Student: The target is a DUF7674 family protein from Kitasatospora: MATPDWCRQILAISDLLSVDETLPGTLLASSLGDSFASHAHELTTLQCEQVLAVIENMLATGSEQDRAAAATGFLEALLDAWDRGFELRTVWSSFGPISRSYCLEWNEFSGIASPEWMHVKA

The starting nanobody, numbered sequentially along its chain, is: EVQLVESGGGLVQAGGSLRLSCAASGSTSSSLVARWYRQAPGKQRELVASISDGGDTEYVDSVKGRFTISRDNAENTLYLQMNSLKPEDTAVYYCWDLRSLNNLVPYWGQGTQVTVSS

In silico complex, binder last:
Amino acid sequence: MATPDWCRQILAISDLLSVDETLPGTLLASSLGDSFASHAHELTTLQCEQVLAVIENMLATGSEQDRAAAATGFLEALLDAWDRGFELRTVWSSFGPISRSYCLEWNEFSGIASPEWMHVKA
Amino acid sequence: EVQLVESGGGLVQAGGSLRLSCAASGSTSSSLVARWYRQAPGKQRELVASISDGGDTEYVDSVKGRFTISRDNAENTLYLQMNSLKPEDTAVYYCWDLRSLNNLVPYWGQGTQVTVSS
């Protein structure tokens, strides 16, 4: 299975980012999300904005499979990392509106009260 | 609007089995990702099993080999077969569903209680 073009766009933003190309679609996207969470503190604000803009575009205009992979793979990997100490707040301003909405719904399902900073506009 | 109703929970002795069902109504679109979650008292809700529209499955390590997620697209129903149940499997089990029609907003049910006594 070839790595999706949107994942390659993200990988091109920094050589610190990686993906497990042996995984199928959604799990591949999850590995990329894990990599972003692990390295976000080493990326510039512009690089973080570029990564999250690709995600937002996939959520908005991607195929059904790309939309699902961006949401349930990439974004959920960031939310899982947040639970383990990833400083989600530092990159939250770079999230687009569809990305933010998904994360808020995920918190509601999980029984997690969304902090005030998650309700601030993009 | 999609409505999800879980059933099949109950009280069972350790070593026993249960089969959970989750019936979806209000949509004819196929599920992109369907999942079972569980939440034990005082713990965070955790993923138990996931199945994609391509049939790929994923399980949390504690249930591998004991639980099986499956679905019947003709009946619009998601299943969790739980074998070799242990007291630590005691939780409320929730089905969770992401469909293309829902504009990537997931739906989940009210949950069904599973209690495993020693």

Tutor: All structures and effects here come from comparing computed models, and none is measured.

Student: What does L101S/V105K do to binding?

Tutor: It greatly strengthens predicted binding. In the binder's CDR3, Val105 only grazes target Glu105, whereas Lys105 forms a salt bridge with it. Neither leucine nor serine at binder position 101 makes a steady contact. The charge pairing is the likelier cause, though the mutations are not separated. This variant becomes the current lead.

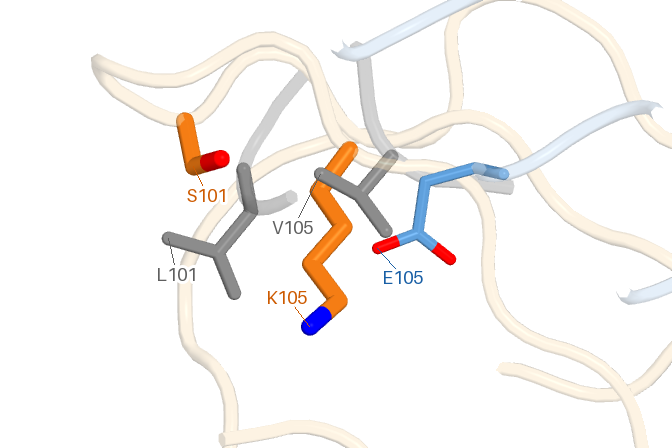
V105K and L101S near target Glu105, with old side chains gray, new ones orange and target residues blue. Each close-up shows one of several predicted models, with close polar atoms joined by dashes; a bond that most other predictions lack is treated as absent in the text.

Student: Does S30I/R35K weaken or strengthen the association?

Tutor: It weakens it sharply in the model. In CDR1, Ile30 loses serine's faint contact with target Glu64. Lys35, like arginine, rests against target Thr72 and pairs with Glu76. Binder Tyr37 even gains a hydrogen bond to Glu76, and binder Tyr94 packs against target Phe109, so the contacts do not explain the drop.

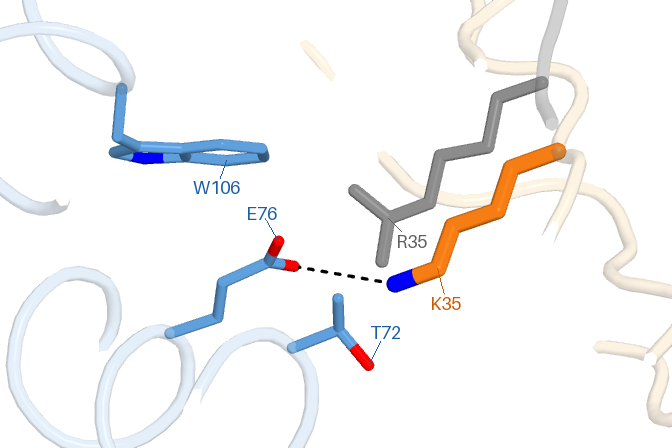
R35K with target Thr72, Glu76 and Trp106.

Student: Does R35G/E58V/W96D/S101E loosen the binder's hold?

Tutor: Yes, the predicted hold is far weaker, and the binder has no reliable placement. Gly35 cannot make arginine's salt bridge to target Glu76, and Asp96 puts a charge where CDR3's tryptophan packed against target Phe109. Either could be costly. Binder Glu58, in CDR2, only brushed target Leu27, and Ser101 had no steady partner.

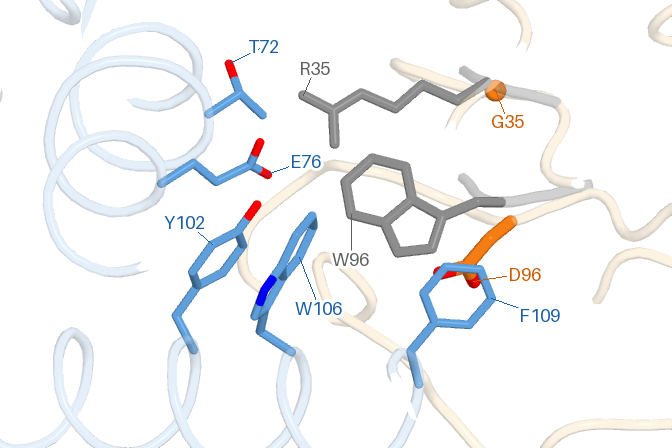
W96D and R35G, overlaid on the earlier pose, with target Thr72, Glu76, Tyr102, Trp106 and Phe109.

Student: What happens to binding with R35Y/L98N/K105R/P106W?

Tutor: Predicted binding falls steeply, with no trustworthy pose. Tyr35 lacks the charge that paired with target Glu76. In CDR3, polar asparagine replaces Leu98, which lightly touched target Ala71, Thr72 and Tyr102, while bulky tryptophan replaces Pro106, which lay against target Tyr102 and Glu105. Arg105 retains a positive charge. The blame cannot be divided.

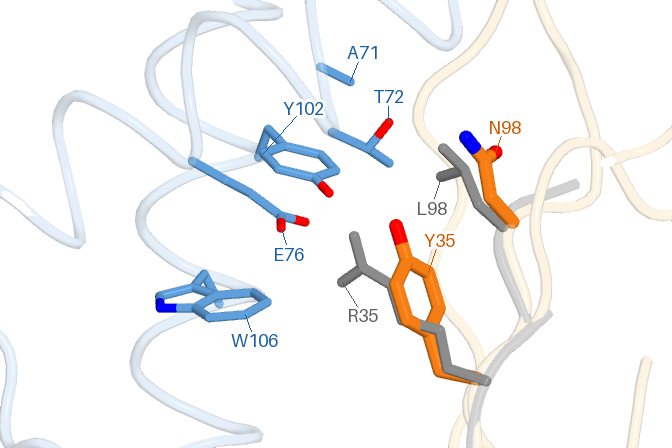
R35Y and L98N, overlaid on the earlier pose, with target Ala71, Thr72, Glu76, Tyr102 and Trp106.

Student: Is the association weaker or stronger with L32I/L98I?

Tutor: Much weaker, by prediction. Ile32 in CDR1 still packs against target Glu64, but Ile98 keeps only a light touch on Thr72, losing Ala71 and Tyr102. Binder Val33 also comes off Thr72, although binder Arg45 gains target Ser110. Isoleucine branches closer to the backbone than leucine, so shape may matter at one or both sites.

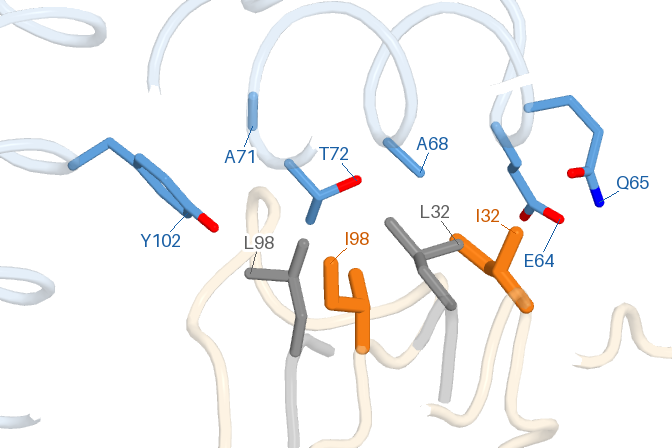
L32I and L98I with target Glu64, Gln65, Ala68, Ala71, Thr72 and Tyr102.

Student: Does S30K/E58L/W96H/P106N reduce the hold on the target?

Tutor: Yes, the modelled hold is greatly reduced, and the pose is uncertain. His96 offers target Phe109 a smaller, more polar ring than tryptophan, and Asn106 is polar where proline packed against target Tyr102. Lost nonpolar packing is a plausible cause, since binder Ser30 and Glu58 made only marginal contacts.

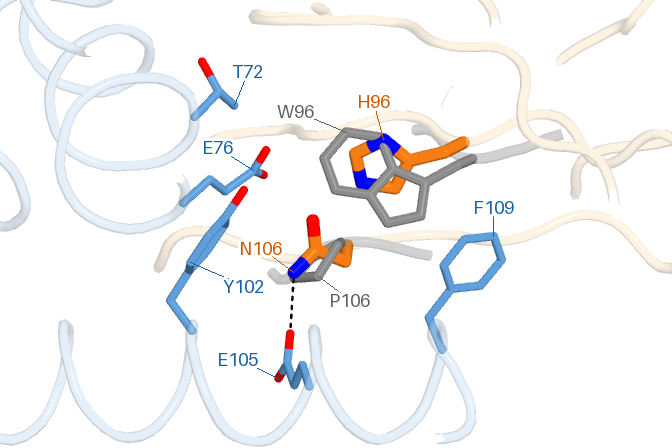
P106N and W96H with target Thr72, Glu76, Tyr102, Glu105 and Phe109.

Student: How does S30F/L32Y/E58H/L98D affect binding?

Tutor: It weakens predicted binding severely, leaving no dependable pose. Aromatic rings replace binder Ser30 and Leu32 beside target Glu64 and may crowd it. Asp98 brings a charge to leucine's largely nonpolar surroundings near target Ala71 and Tyr102, while His58 alters a peripheral contact. No single cause is isolated.

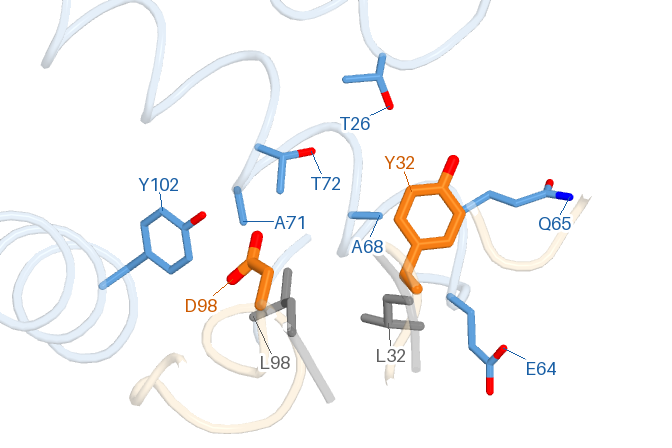
L32Y and L98D, overlaid on the earlier pose, with target Thr26, Glu64, Gln65, Ala68, Ala71, Thr72 and Tyr102.

Student: Does S101G/P106D strengthen or weaken the association?

Tutor: It weakens it greatly in the prediction, and the binder finds no settled position. Asp106 would put a negative charge beside target Glu105, where proline packed, so repulsion is plausible. Binder Ser101 had no steady contact to lose, but glycine could make CDR3 more flexible.

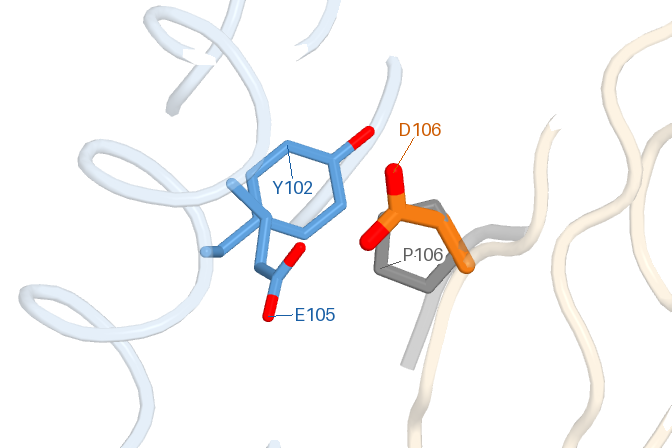
P106D, overlaid on the earlier pose, with target Tyr102 and Glu105.

Student: Is the hold reduced by S30A/V33F/L98R/S100T?

Tutor: Yes, the computed hold is much poorer, with no convincing pose. Phenylalanine is far larger than binder Val33, which sat against target Thr72, and Arg98 puts a long, charged side chain nearby. Crowding may be responsible. Binder Ser30 and Ser100, which only skimmed target Glu64 and, for Ser100, Arg67, undergo milder changes.

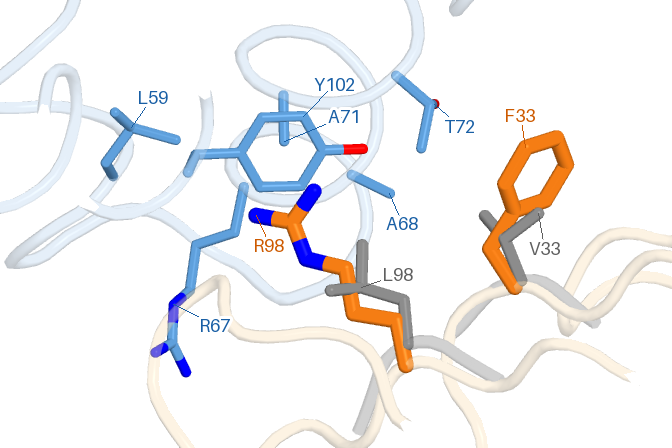
L98R and V33F, overlaid on the earlier pose, with target Leu59, Arg67, Ala68, Ala71, Thr72 and Tyr102.

Student: What does D53N/L104D do to binding?

Tutor: It weakens predicted binding drastically, and no pose is reliable. Asn53 in CDR2 removes a negative charge near target Glu64, which ought to help. But CDR3's Leu104 packed against target Leu59 and Arg67, and aspartate suits a leucine partner poorly, making it the likelier culprit.

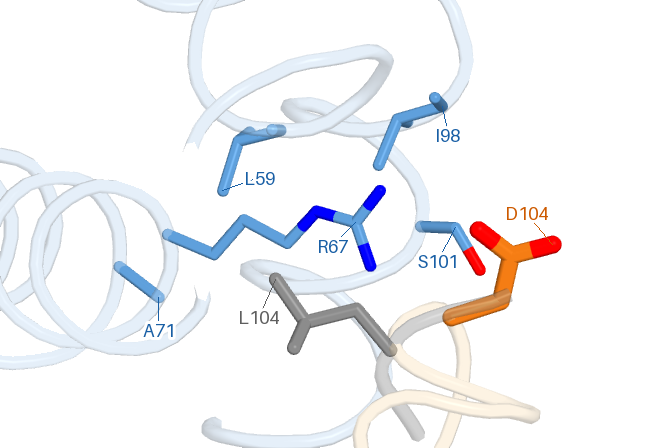
L104D with target Leu59, Arg67, Ala71, Ile98 and Ser101.

Student: Does P106I weaken or strengthen the association?

Tutor: It strengthens it in the model. Ile106 keeps proline's packing against target Tyr102 and Glu105, reaches target Trp106, and adds a backbone hydrogen bond to Glu105. Unlike proline, isoleucine has a backbone NH to donate, and its side chain suits aromatic neighbors. These gains apparently outweigh binder Leu104 losing contact with target Arg67. This becomes the current lead.

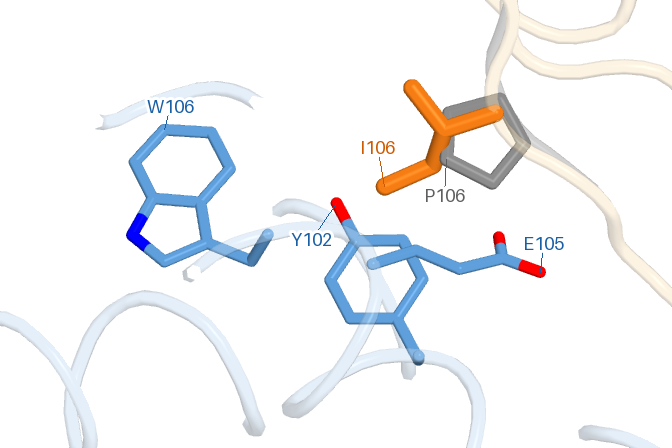
P106I with target Tyr102, Glu105 and Trp106.

Student: Does S30T loosen the hold?

Tutor: No, the predicted hold is essentially unaffected. In the current lead, binder Ser30 hydrogen-bonds to target Glu64, while Thr30 only brushes it. That bond seems to contribute little, and the lead stays as it is.

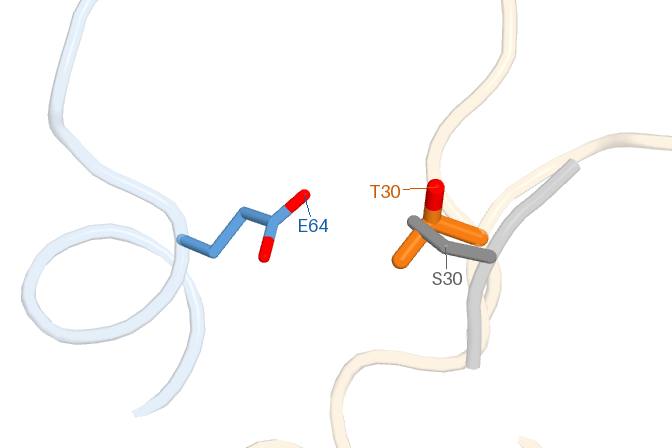
S30T with target Glu64.

Student: What is the effect of S30T/D53S/N103T/L104I on binding?

Tutor: It strengthens predicted binding. Ser53 removes the like charge beside target Glu64. Ile104 keeps target Leu59 and adds Ile98, extending the hydrophobic contact. Thr103 grazes target Arg67 as well as Ile98, and Thr30 again gives up the bond to Glu64. Elsewhere, binder Leu32 packs against Arg67, Ser100 hydrogen-bonds to it, and Tyr94 meets target Phe109. S30T alone was neutral, so the gain probably lies among the others. All four carry forward into the current lead.

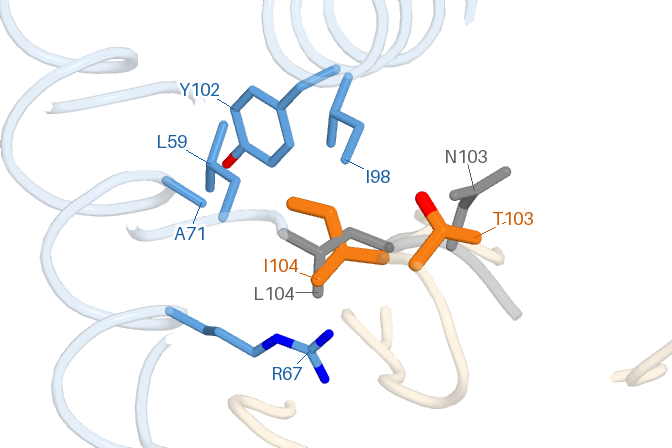
L104I and N103T with target Leu59, Arg67, Ala71, Ile98 and Tyr102.

Student: Is the association stronger or weaker with S53N?

Tutor: Neither, by prediction. Asn53 hydrogen-bonds to target Glu64, which serine only grazed, yet brings no clear gain, perhaps because water competes for that bond. The lead keeps serine. Tolerance of asparagine here also points to L104D as the trouble in D53N/L104D.

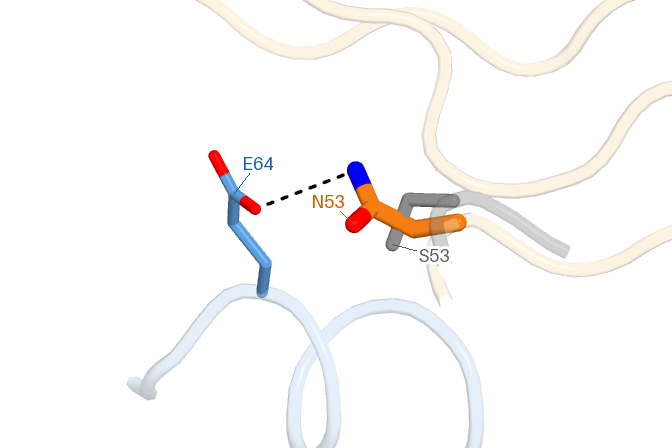
S53N with target Glu64.

Student: Does L32E/L98M reduce the hold?

Tutor: Yes, the modelled hold drops sharply. Binder Leu32 packed against target Glu64 and Arg67; Glu32 forms a salt bridge with Arg67 but presses against the like-charged Glu64. Met98 preserves leucine's contact with target Tyr102. Binder Val33 and Ser100 gain packing against target Ala68 and Arg67, respectively, but Ser101 loses its backbone hydrogen bond to Arg67, and Tyr94 leaves target Phe109. Repulsion may outweigh the new bridge, though methionine could also contribute.

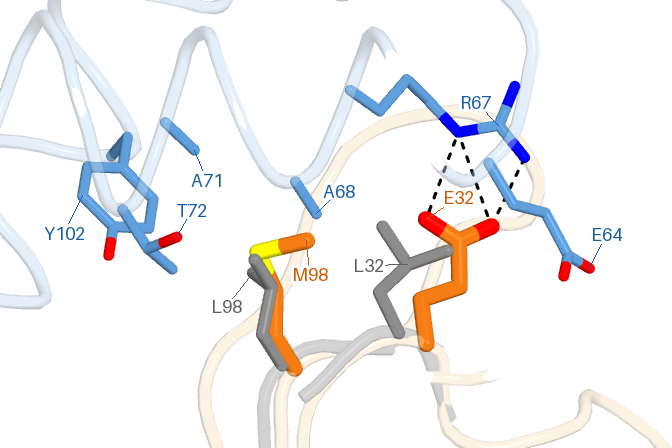
L32E and L98M with target Glu64, Arg67, Ala68, Ala71, Thr72 and Tyr102.

Student: What does R35W/I106V do to binding?

Tutor: It greatly weakens predicted binding, and the placement becomes unreliable. Trp35 cannot form arginine's salt bridge with target Glu76 and adds bulk. Val106 shortens the side chain that lay against target Tyr102, Glu105 and Trp106. The arginine replacement is more drastic, but either may matter.

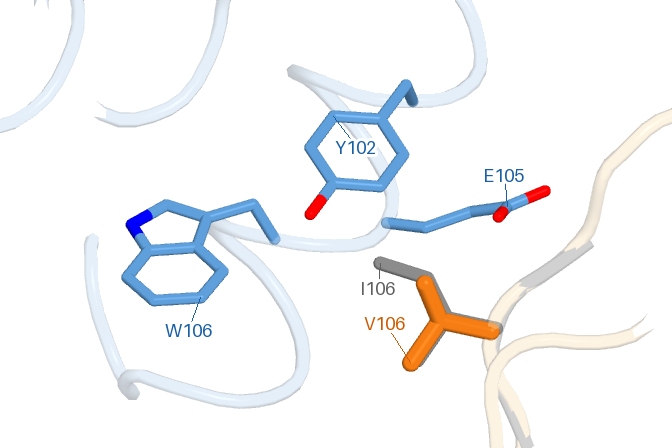
I106V, overlaid on the earlier pose, with target Tyr102, Glu105 and Trp106.

Student: Which design comes out best overall?

Tutor: The one carrying S30T/D53S/L101S/N103T/L104I/V105K/P106I, which has a confidently modelled interface and is predicted to bind far better than the start: EVQLVESGGGLVQAGGSLRLSCAASGSTSTSLVARWYRQAPGKQRELVASISSGGDTEYVDSVKGRFTISRDNAENTLYLQMNSLKPEDTAVYYCWDLRSSNTIKIYWGQGTQVTVSS

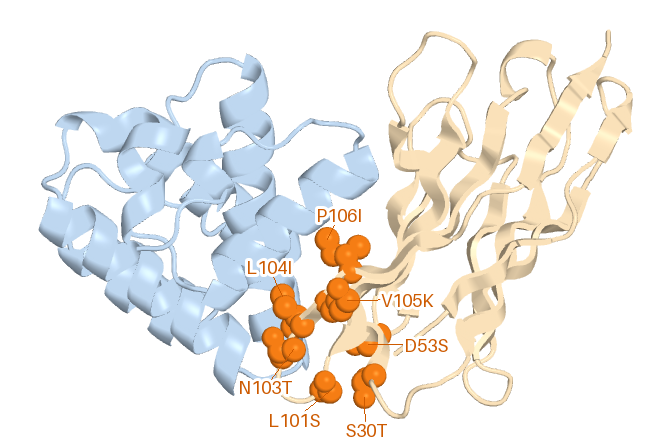
The whole final complex, with the target pale blue, the binder pale orange and side chains that differ from the start as orange spheres.

Student: So what does this target want from a binder?

Tutor: The predictions favor positive charges facing its helical glutamates: binder Arg35 against target Glu76, and binder Lys105 against target Glu105. Every variant replacing Arg35 fares much worse, even with lysine, though always alongside other mutations.

They also favor well-fitted nonpolar side chains. Binder Ile106, the only individually isolated gain, meets target Tyr102 and Trp106 while its backbone bonds to Glu105. Binder Ile104 covers target Leu59 and Ile98, and binder Leu32, Val33 and Leu98 rest against target Glu64 and Arg67, Thr72, and Tyr102, respectively. Target Phe109 is surrounded by binder Trp96 and the framework's Tyr37, Arg45, Tyr94 and Trp108. Binder Ser100 and the backbone of Ser101 supply hydrogen bonds to target Arg67.

Near target Glu64, small neutral polar residues suit binder positions 30 and 53, and a hydrogen bond there makes little predicted difference. Judging from combined mutations, the models disfavor acidic residues at binder positions 32, 96, 98, 104 and 106, bulky rings at 32, 33 and 35, and replacing Leu32 or Leu98, even with close relatives.